# Substitutions in a minibinder for a chemoreceptor zinc-binding domain

The target was a chemoreceptor zinc-binding domain-containing protein from Chromatiales.

Target sequence: MEKQEVLDRLHQAKRAHLAWVGRAELLTQGVPVEKDQIPVLHTDCPFGQWYFSDGQALNDFPEFEAIDEAHRHLHQAYAEIFKLVTEEENASMFSKLLGFARRQHERNEPLIRMHMEALEEASRSVVHHLDALEKKIREMEEEQFAEAVRA

Starting binder, a 68-residue minibinder: SNANFTPEDLEGIEIIARAVLKRARKNGISAEEAIEQVIELAMSGAAPEKKEDYRVEIKRRVRELIAQ

Structure prediction before any mutation:
């Protein structure tokens, strides 16, 4: 497993999950955005598939192991927000600016706020652990890294 | 191309402008940086001309809200 391949995976995971969280935030504020099809199970997203397959070569890094719980919580919280927003949506992406804003926010607002807080907490934890793992790997020379993933 | 914004479009722009300010405050970034992030998150698939039309109107509304 190449050092740069791992770093690329971590950057892709961070960008993708931050974008998902950003769009969820906009949706909860009444901005109709195109909804991402994010799997309910964190094992099924591109990062999750890598994490539980080739990524397991990093299994001895505490920073790697720490990602799993936060990543699962992020997908769970997003799934709850997605359900609530999907039930209210019935128009095209830009037409949603008008339809979504009209009625449904007040009814679901407390539930959406609760799940949005959970999503944000999980997002901060995922980003923290991804950054910690990246820092650990960047401090290693390529030979040191190769030894660590073989051990 | 320029399109006239309907009253409903302007209502949507109001919602977006308020989301921009909330994002800027929450993340400690400038209003202009938050505008670009929100356009990219919400309008990634839109034509460049449409993004620009919305950007102009969103910027104007954001500045008005700050000055209130």
């Amino acid at each position: 497993m190449e050092k740069q391949e791992v770093l690329d995976r971590l950057h892709q995971a961070k960008r993708a999950h931050l974008a998902w969280v950003g769009r969820a935030e906009l949706l909860t504020q009444g901005v109709p955005v195109e909804k991402d099809q994010i799997p309910v199970l964190h094992t099924d997203c591109p990062f999750g598939q890598w994490y539980f397959s080739d990524g397991q070569a990093l299994n001895d890094f505490p920073e790697f192991e720490a990602i799993d719980e936060a990543h699962r919580h992020l997908h769970q919280a997003y799934a709850e927000i997605f359900k609530l927003v999907t039930e209210e949506e019935n128009a095209s992406m830009f037409s949603k600016l008008l339809g979504f804003a009209r009625r449904q926010h007040e009814r679901n607002e407390p539930l959406i706020r609760m799940h949005m807080e959970a999503l944000e907490e999980a997002s901060r934890s995922v980003v923290h652990h991804l950054d910690a793992l990246e820092k650990k790997i960047r401090e290693m020379e390529e030979e040191q890294f190769a030894e660590a993933v073989r051990a | 191309s320029n399109a006239n914004f309907t009253p409903e479009d302007l209502e949507g722009i109001e919602i977006i402008a308020r989301a921009v300010l909330k994002r800027a405050r929450k993340n400690g970034i400038s209003a202009e940086e938050a505008i670009e992030q929100v356009i990219e998150l919400a309008m990634s698939g839109a034509a460049p001309e449409k993004k620009e039309d919305y950007r102009v109107e969103i910027k104007r509304r954001v500045r008005e809200l700050i000055a209130q």

Every structure and binding outcome here is a prediction from a modeled interface, not a measurement.

## R23D and L41A

In the starting design, the first running best, binder R23 on helix 1 formed a salt bridge with target E25. Binder L41 on helix 2 nestled against target A19, G22, R23 and L26. With R23D and L41A, predicted affinity worsened sharply.

No reliable complex emerged. Aspartate may have repelled E25, and alanine may have left the helical patch uncovered.

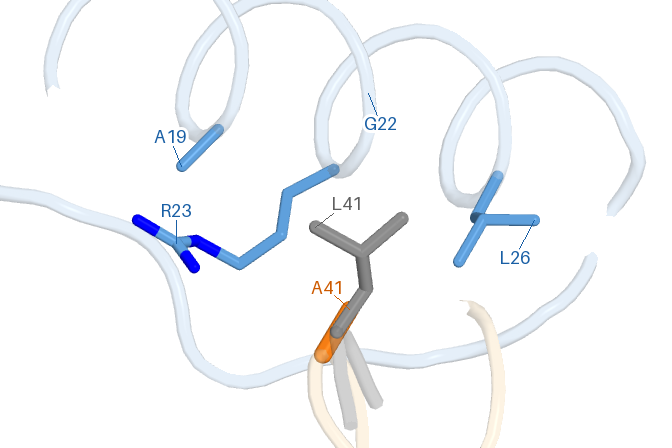
L41A, overlaid on the earlier pose, near target A19, G22, R23 and L26, with the old side chain gray, the new one orange and target residues blue. Each close-up shows one of several predicted models, with close polar atoms joined by dashes; the text counts only contacts that most of the models share.

## I16Y and L41Q

Binder I16, on helix 1, rested against the target's loop residue V31, while L41 covered the helical patch. With I16Y and L41Q, the variant likely ranked alongside the running best, which stayed in place.

The pose shifted. Y16 touched target V31 and P32 and hydrogen-bonded to the P32 backbone. Q41 lost target L26 but kept A19, G22 and R23, hydrogen-bonding to that arginine through its own backbone. Elsewhere, binder K22 met target Q29, binder R23 bonded to the target G22 backbone, and binder A42 made a backbone-to-backbone hydrogen bond with target E34. These gains may have offset the lost hydrophobic contact.

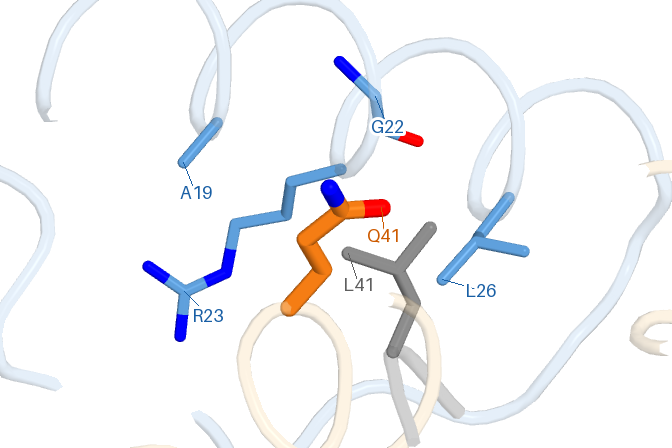
L41Q beside target A19, G22, R23 and L26.

## I15K and K50I

Binder I15, on helix 1, lay against target G30 and V31, and K50 on helix 3 grazed target F94. After I15K and K50I, predicted binding deteriorated greatly relative to the running best.

The variant had no dependable placement. A charged lysine may have suited the nonpolar loop surface poorly, though K50I could also have contributed.

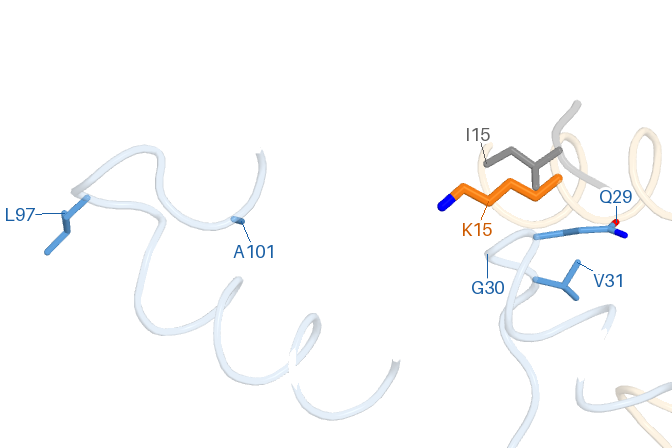
I15K near target Q29, G30 and V31.

## G12N and V38L

Binder G12, on helix 1, had no consistent target contact, while V38 on helix 2 touched target L26. Once G12N and V38L were introduced, the design became a weaker predicted binder.

N12 reached target P32 and L38 still met L26, but binder I16 lost target V31. The added bulk at either position may have eased helix 1 off that valine.

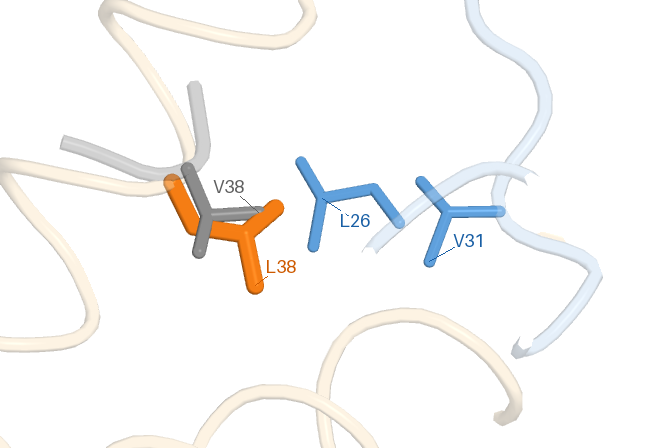
V38L beside target L26 and V31.

## I15A and R23V

I15A shortened the binder side chain on target G30 and V31, and R23V replaced the arginine paired with target E25. Predicted affinity fell steeply.

The model found no convincing pose. Valine cannot form a salt bridge, which offers one explanation, but its effect could not be separated from alanine's.

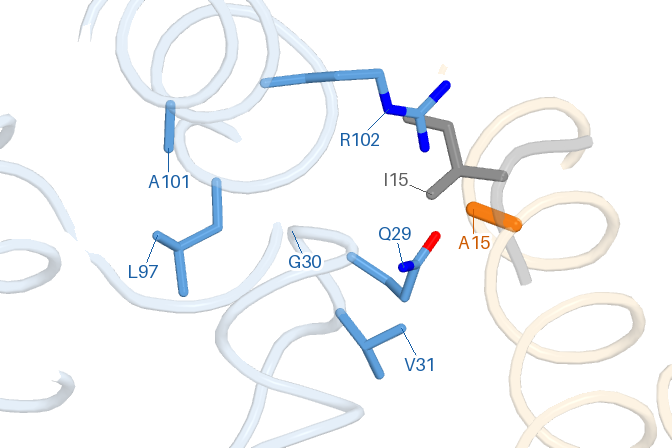
I15A near target Q29, G30 and V31.

## V38P and K50R

Binder V38 sat against target L26, and K50 only brushed target F94. With V38P and K50R, the variant likely ranked far below the running best.

No trustworthy complex formed. K50R preserved the charge, so proline was the likelier culprit: it lacks the amide hydrogen needed within a helix and may have distorted helix 2.

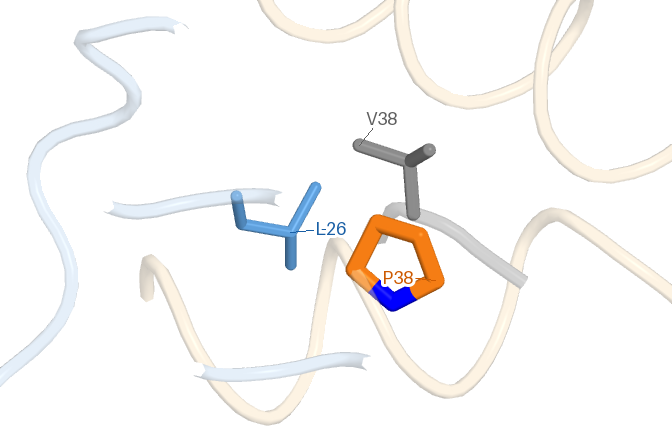
V38P beside target L26.

## A19N and R23L

On helix 1, binder A19 lightly touched target L26, Q29 and V31, and binder R23 paired with target E25. Following A19N and R23L, predicted binding deteriorated severely.

The pose was uncertain. Leucine could not balance the charge on E25, and asparagine may have crowded a spot where alanine fitted.

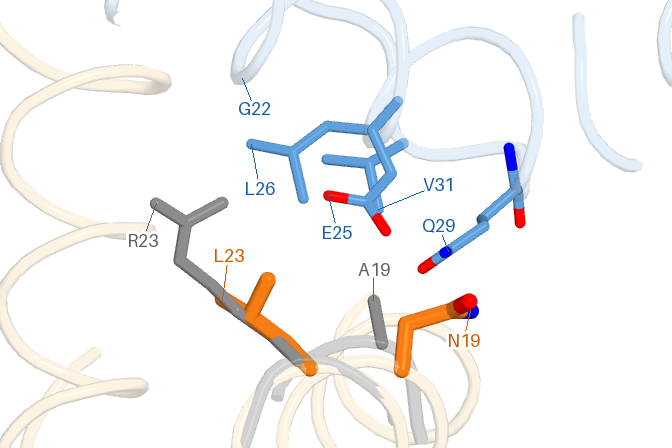
R23L and A19N, overlaid on the earlier pose, near target E25, L26, Q29 and V31.

## K26E and L41K

Binder K26, on helix 1, formed salt bridges with target E25 and E120, while L41 lay on the helical patch. Once K26E and L41K were in place, the design became a much weaker predicted binder.

It had no reliable pose. Both substitutions risked repulsion, with binder E26 facing the target's glutamates and binder K41 approaching the target's R23.

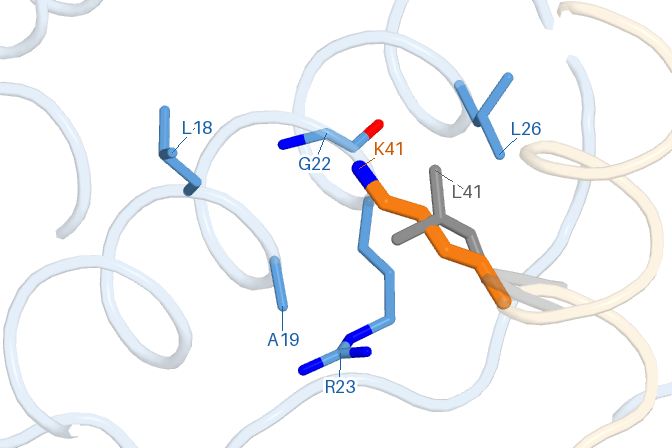
L41K, overlaid on the earlier pose, near target A19, G22, R23 and L26.

## K22T and R23N

Binder K22 skimmed target Q29, and its helix 1 neighbor R23 bridged to target E25. With K22T and R23N, predicted affinity worsened drastically.

No clear binding arrangement emerged. Both new residues were shorter, neutral and less favorable in helices, so lost charge pairing or a less stable helix could have been responsible.

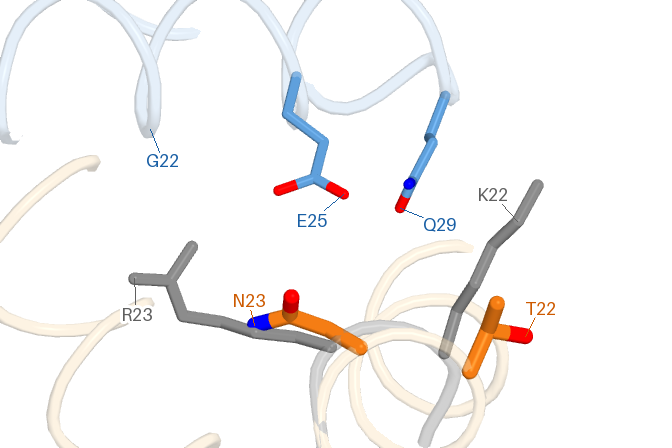
R23N and K22T, overlaid on the earlier pose, near target G22, E25 and Q29.

## G12F and L41R

Binder G12 made no lasting contact, whereas L41 covered target A19, G22, R23 and L26. Carrying G12F and L41R, the variant likely ranked far beneath the running best.

It adopted a different pose. F12 leaned on target R15, while R41 touched target L18 and hydrogen-bonded to target S123. These large side chains may have fitted the original site poorly, and their new contacts apparently did not compensate.

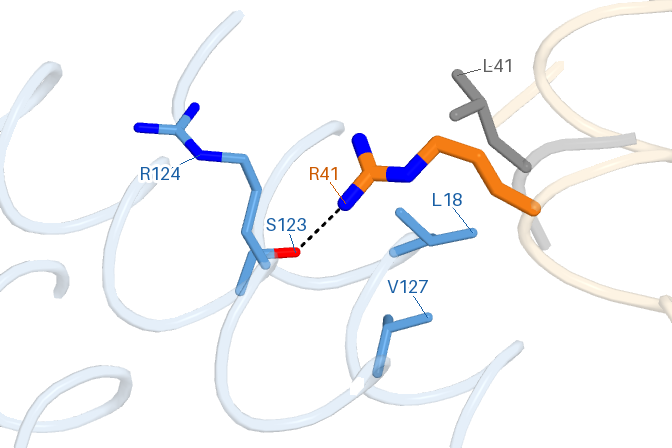
L41R, with the old binder overlaid on the new pose, near target L18, S123, R124 and V127.

## A42I and Y54L

Binder A42, on helix 2, grazed target L26, V31 and V33, and Y54 on helix 3 had no regular contact. With A42I and Y54L, predicted binding deteriorated relative to the running best.

I42 settled against target V31 in a shifted pose, and L54 still made no steady contact. Isoleucine's bulk may have displaced the binder, although Y54L could have affected its fold.

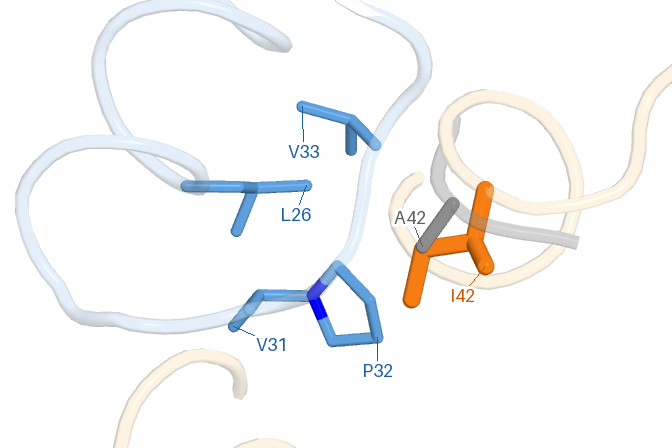
A42I near target L26, V31, P32 and V33.

## E8Q and L41E

Binder E8, on helix 1, just reached target L98, while L41 occupied the helical patch. Once E8Q and L41E were introduced, the design became a far weaker predicted binder.

The model could not place it with confidence. Despite the nearby target R23, a charge at binder position 41 may have been costly to bury against A19, G22 and L26.

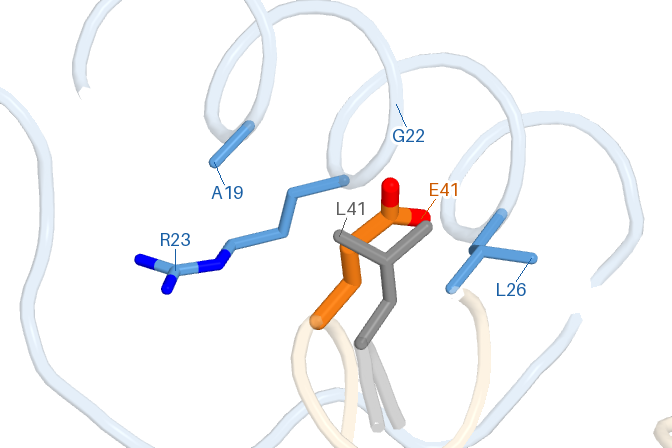
L41E beside target A19, G22, R23 and L26.

## I15M and R23I

I15M changed the binder residue resting on target G30 and V31, and R23I changed the partner of target E25. Predicted affinity dropped heavily.

No dependable complex appeared. Methionine remained hydrophobic, making the lost salt bridge a plausible cause, though the altered shape at position 15 may also have mattered.

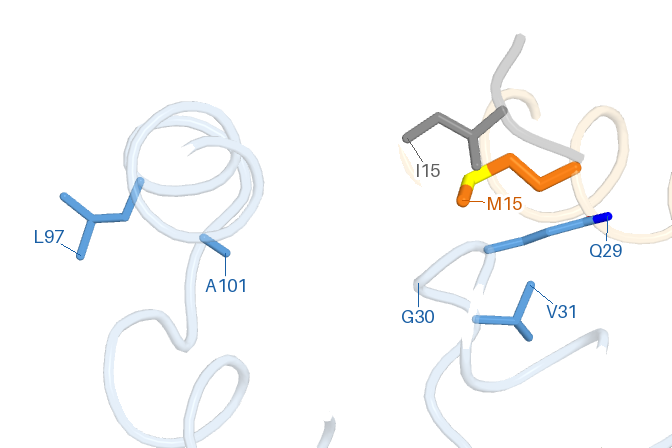
I15M near target Q29, G30 and V31.

## I15L and K22L

Binder I15 contacted target G30 and V31, and K22 made glancing contact with target Q29. With I15L and K22L, the variant likely ranked far below the running best.

Its pose was unresolved. The original contacts do not readily explain such a large loss from a conservative swap and a peripheral one.

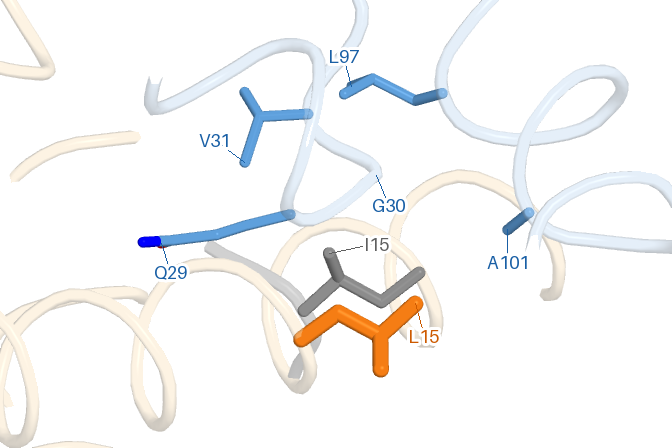
I15L, overlaid on the earlier pose, near target Q29, G30 and V31.

## V38G and Y54L

Binder V38 touched target L26, while Y54 had no persistent partner on the target. After V38G and Y54L, predicted binding deteriorated sharply.

There was no credible pose. Glycine removed the side chain facing L26 and may have loosened helix 2. Y54L had earlier appeared in a variant that kept a pose, which pointed toward V38G without isolating it.

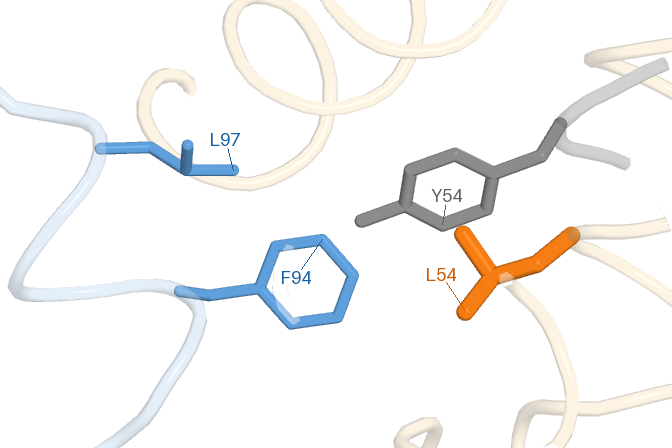
Y54L near target F94 and L97.

## I15P and S44P

Binder I15 lay on target G30 and V31, and S44, in the loop after helix 2, had no stable contact. Once I15P and S44P were introduced, the design became a tighter predicted binder and the new running best.

The pose shifted, with P15 lightly touching target Q29, G30 and V31 and P44 making no steady contact. These contacts do not explain the gain. Proline may have reshaped helix 1 or stiffened the binder's loop, but neither substitution was tried alone.

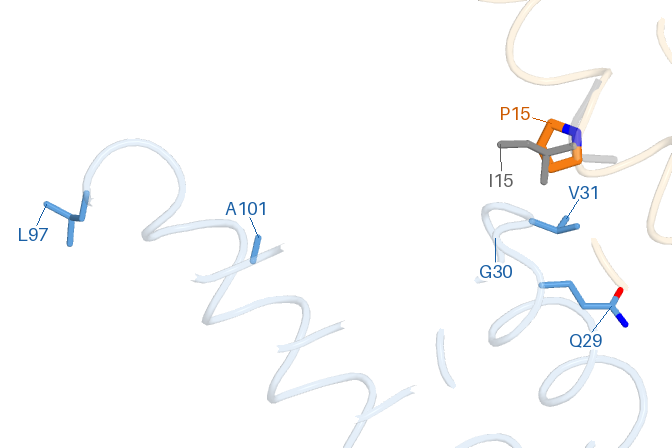
I15P near target Q29, G30 and V31.

## I16M and A47S

In the proline-bearing running best, binder I16 touched target V31, and loop residue A47 had no consistent contact. With I16M and A47S, predicted affinity improved, and both were carried forward.

M16 kept the V31 contact, while S47 gained no steady partner. Flexible methionine may have fitted the valine better, or serine may have helped the binder's loop. The contacts could not distinguish these possibilities.

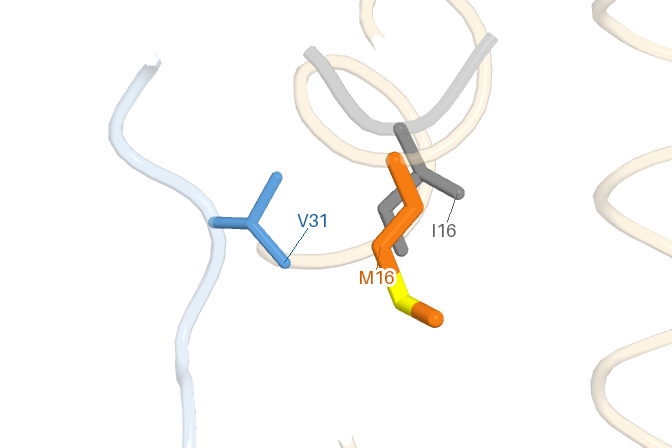
I16M beside target V31.

## M16I and A19N

Binder M16 rested on target V31, and A19 brushed target L26, Q29 and V31. With M16I and A19N, the variant likely ranked far below the running best.

I16 now met target P32, while N19 touched target V31 and hydrogen-bonded to Q29. The backbones of binder A42, G45 and A46 gained hydrogen bonds to target E34. However, binder P15 lost target G30, and binder K26 lost its salt bridges to target E25 and E120. Isoleucine had been tolerated before, so asparagine may have forced this unfavorable trade.

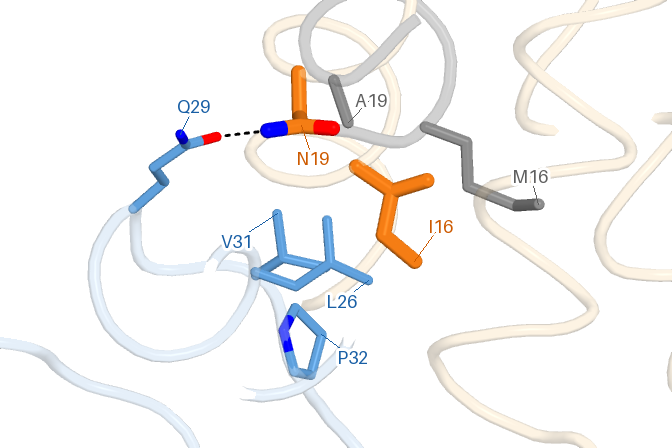
A19N and M16I near target L26, Q29, V31 and P32.

## The overall best design

The best design carried I15P, I16M, S44P and A47S. It was predicted to bind far better than the start, with a confidently modeled interface.

Final sequence: SNANFTPEDLEGIEPMARAVLKRARKNGISAEEAIEQVIELAMPGASPEKKEDYRVEIKRRVRELIAQ

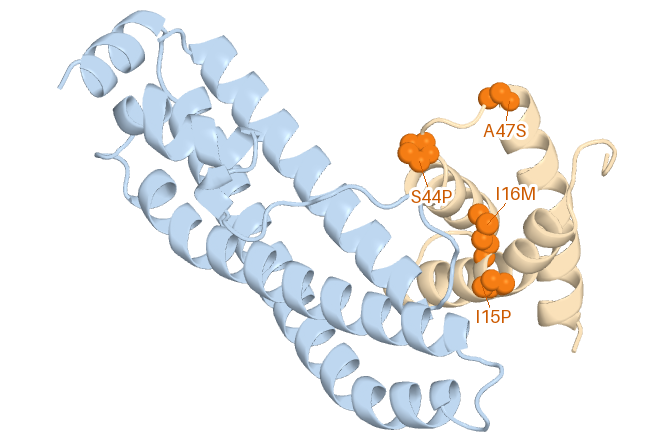
The final complex, with the target pale blue, the binder pale orange and side chains that differ from the start as orange spheres.

## What this target wants

The predictions favored nonpolar contacts alongside positive charges. Binder P15 ended up against target G30 and V31, with M16 also on V31. Binder V38 met target L26, and L41 covered target A19, G22, R23 and L26. Binder R23 paired with target E25, and K26 with both E25 and E120.

Because substitutions came in pairs, the preferences at each position remain inferences. The models favored keeping binder positions 23 and 26 positive, valine at 38, and small residues at 12, 19 and 42. Leucine suited position 41, where glutamine was tolerated alongside I16Y but alanine and charged residues accompanied large predicted losses. At 15, hydrophobicity was no guarantee: only proline, paired with S44P, accompanied a gain. Above all, the predictions argued against proline or glycine at 38, and against trading the salt bridges for new hydrogen bonds elsewhere.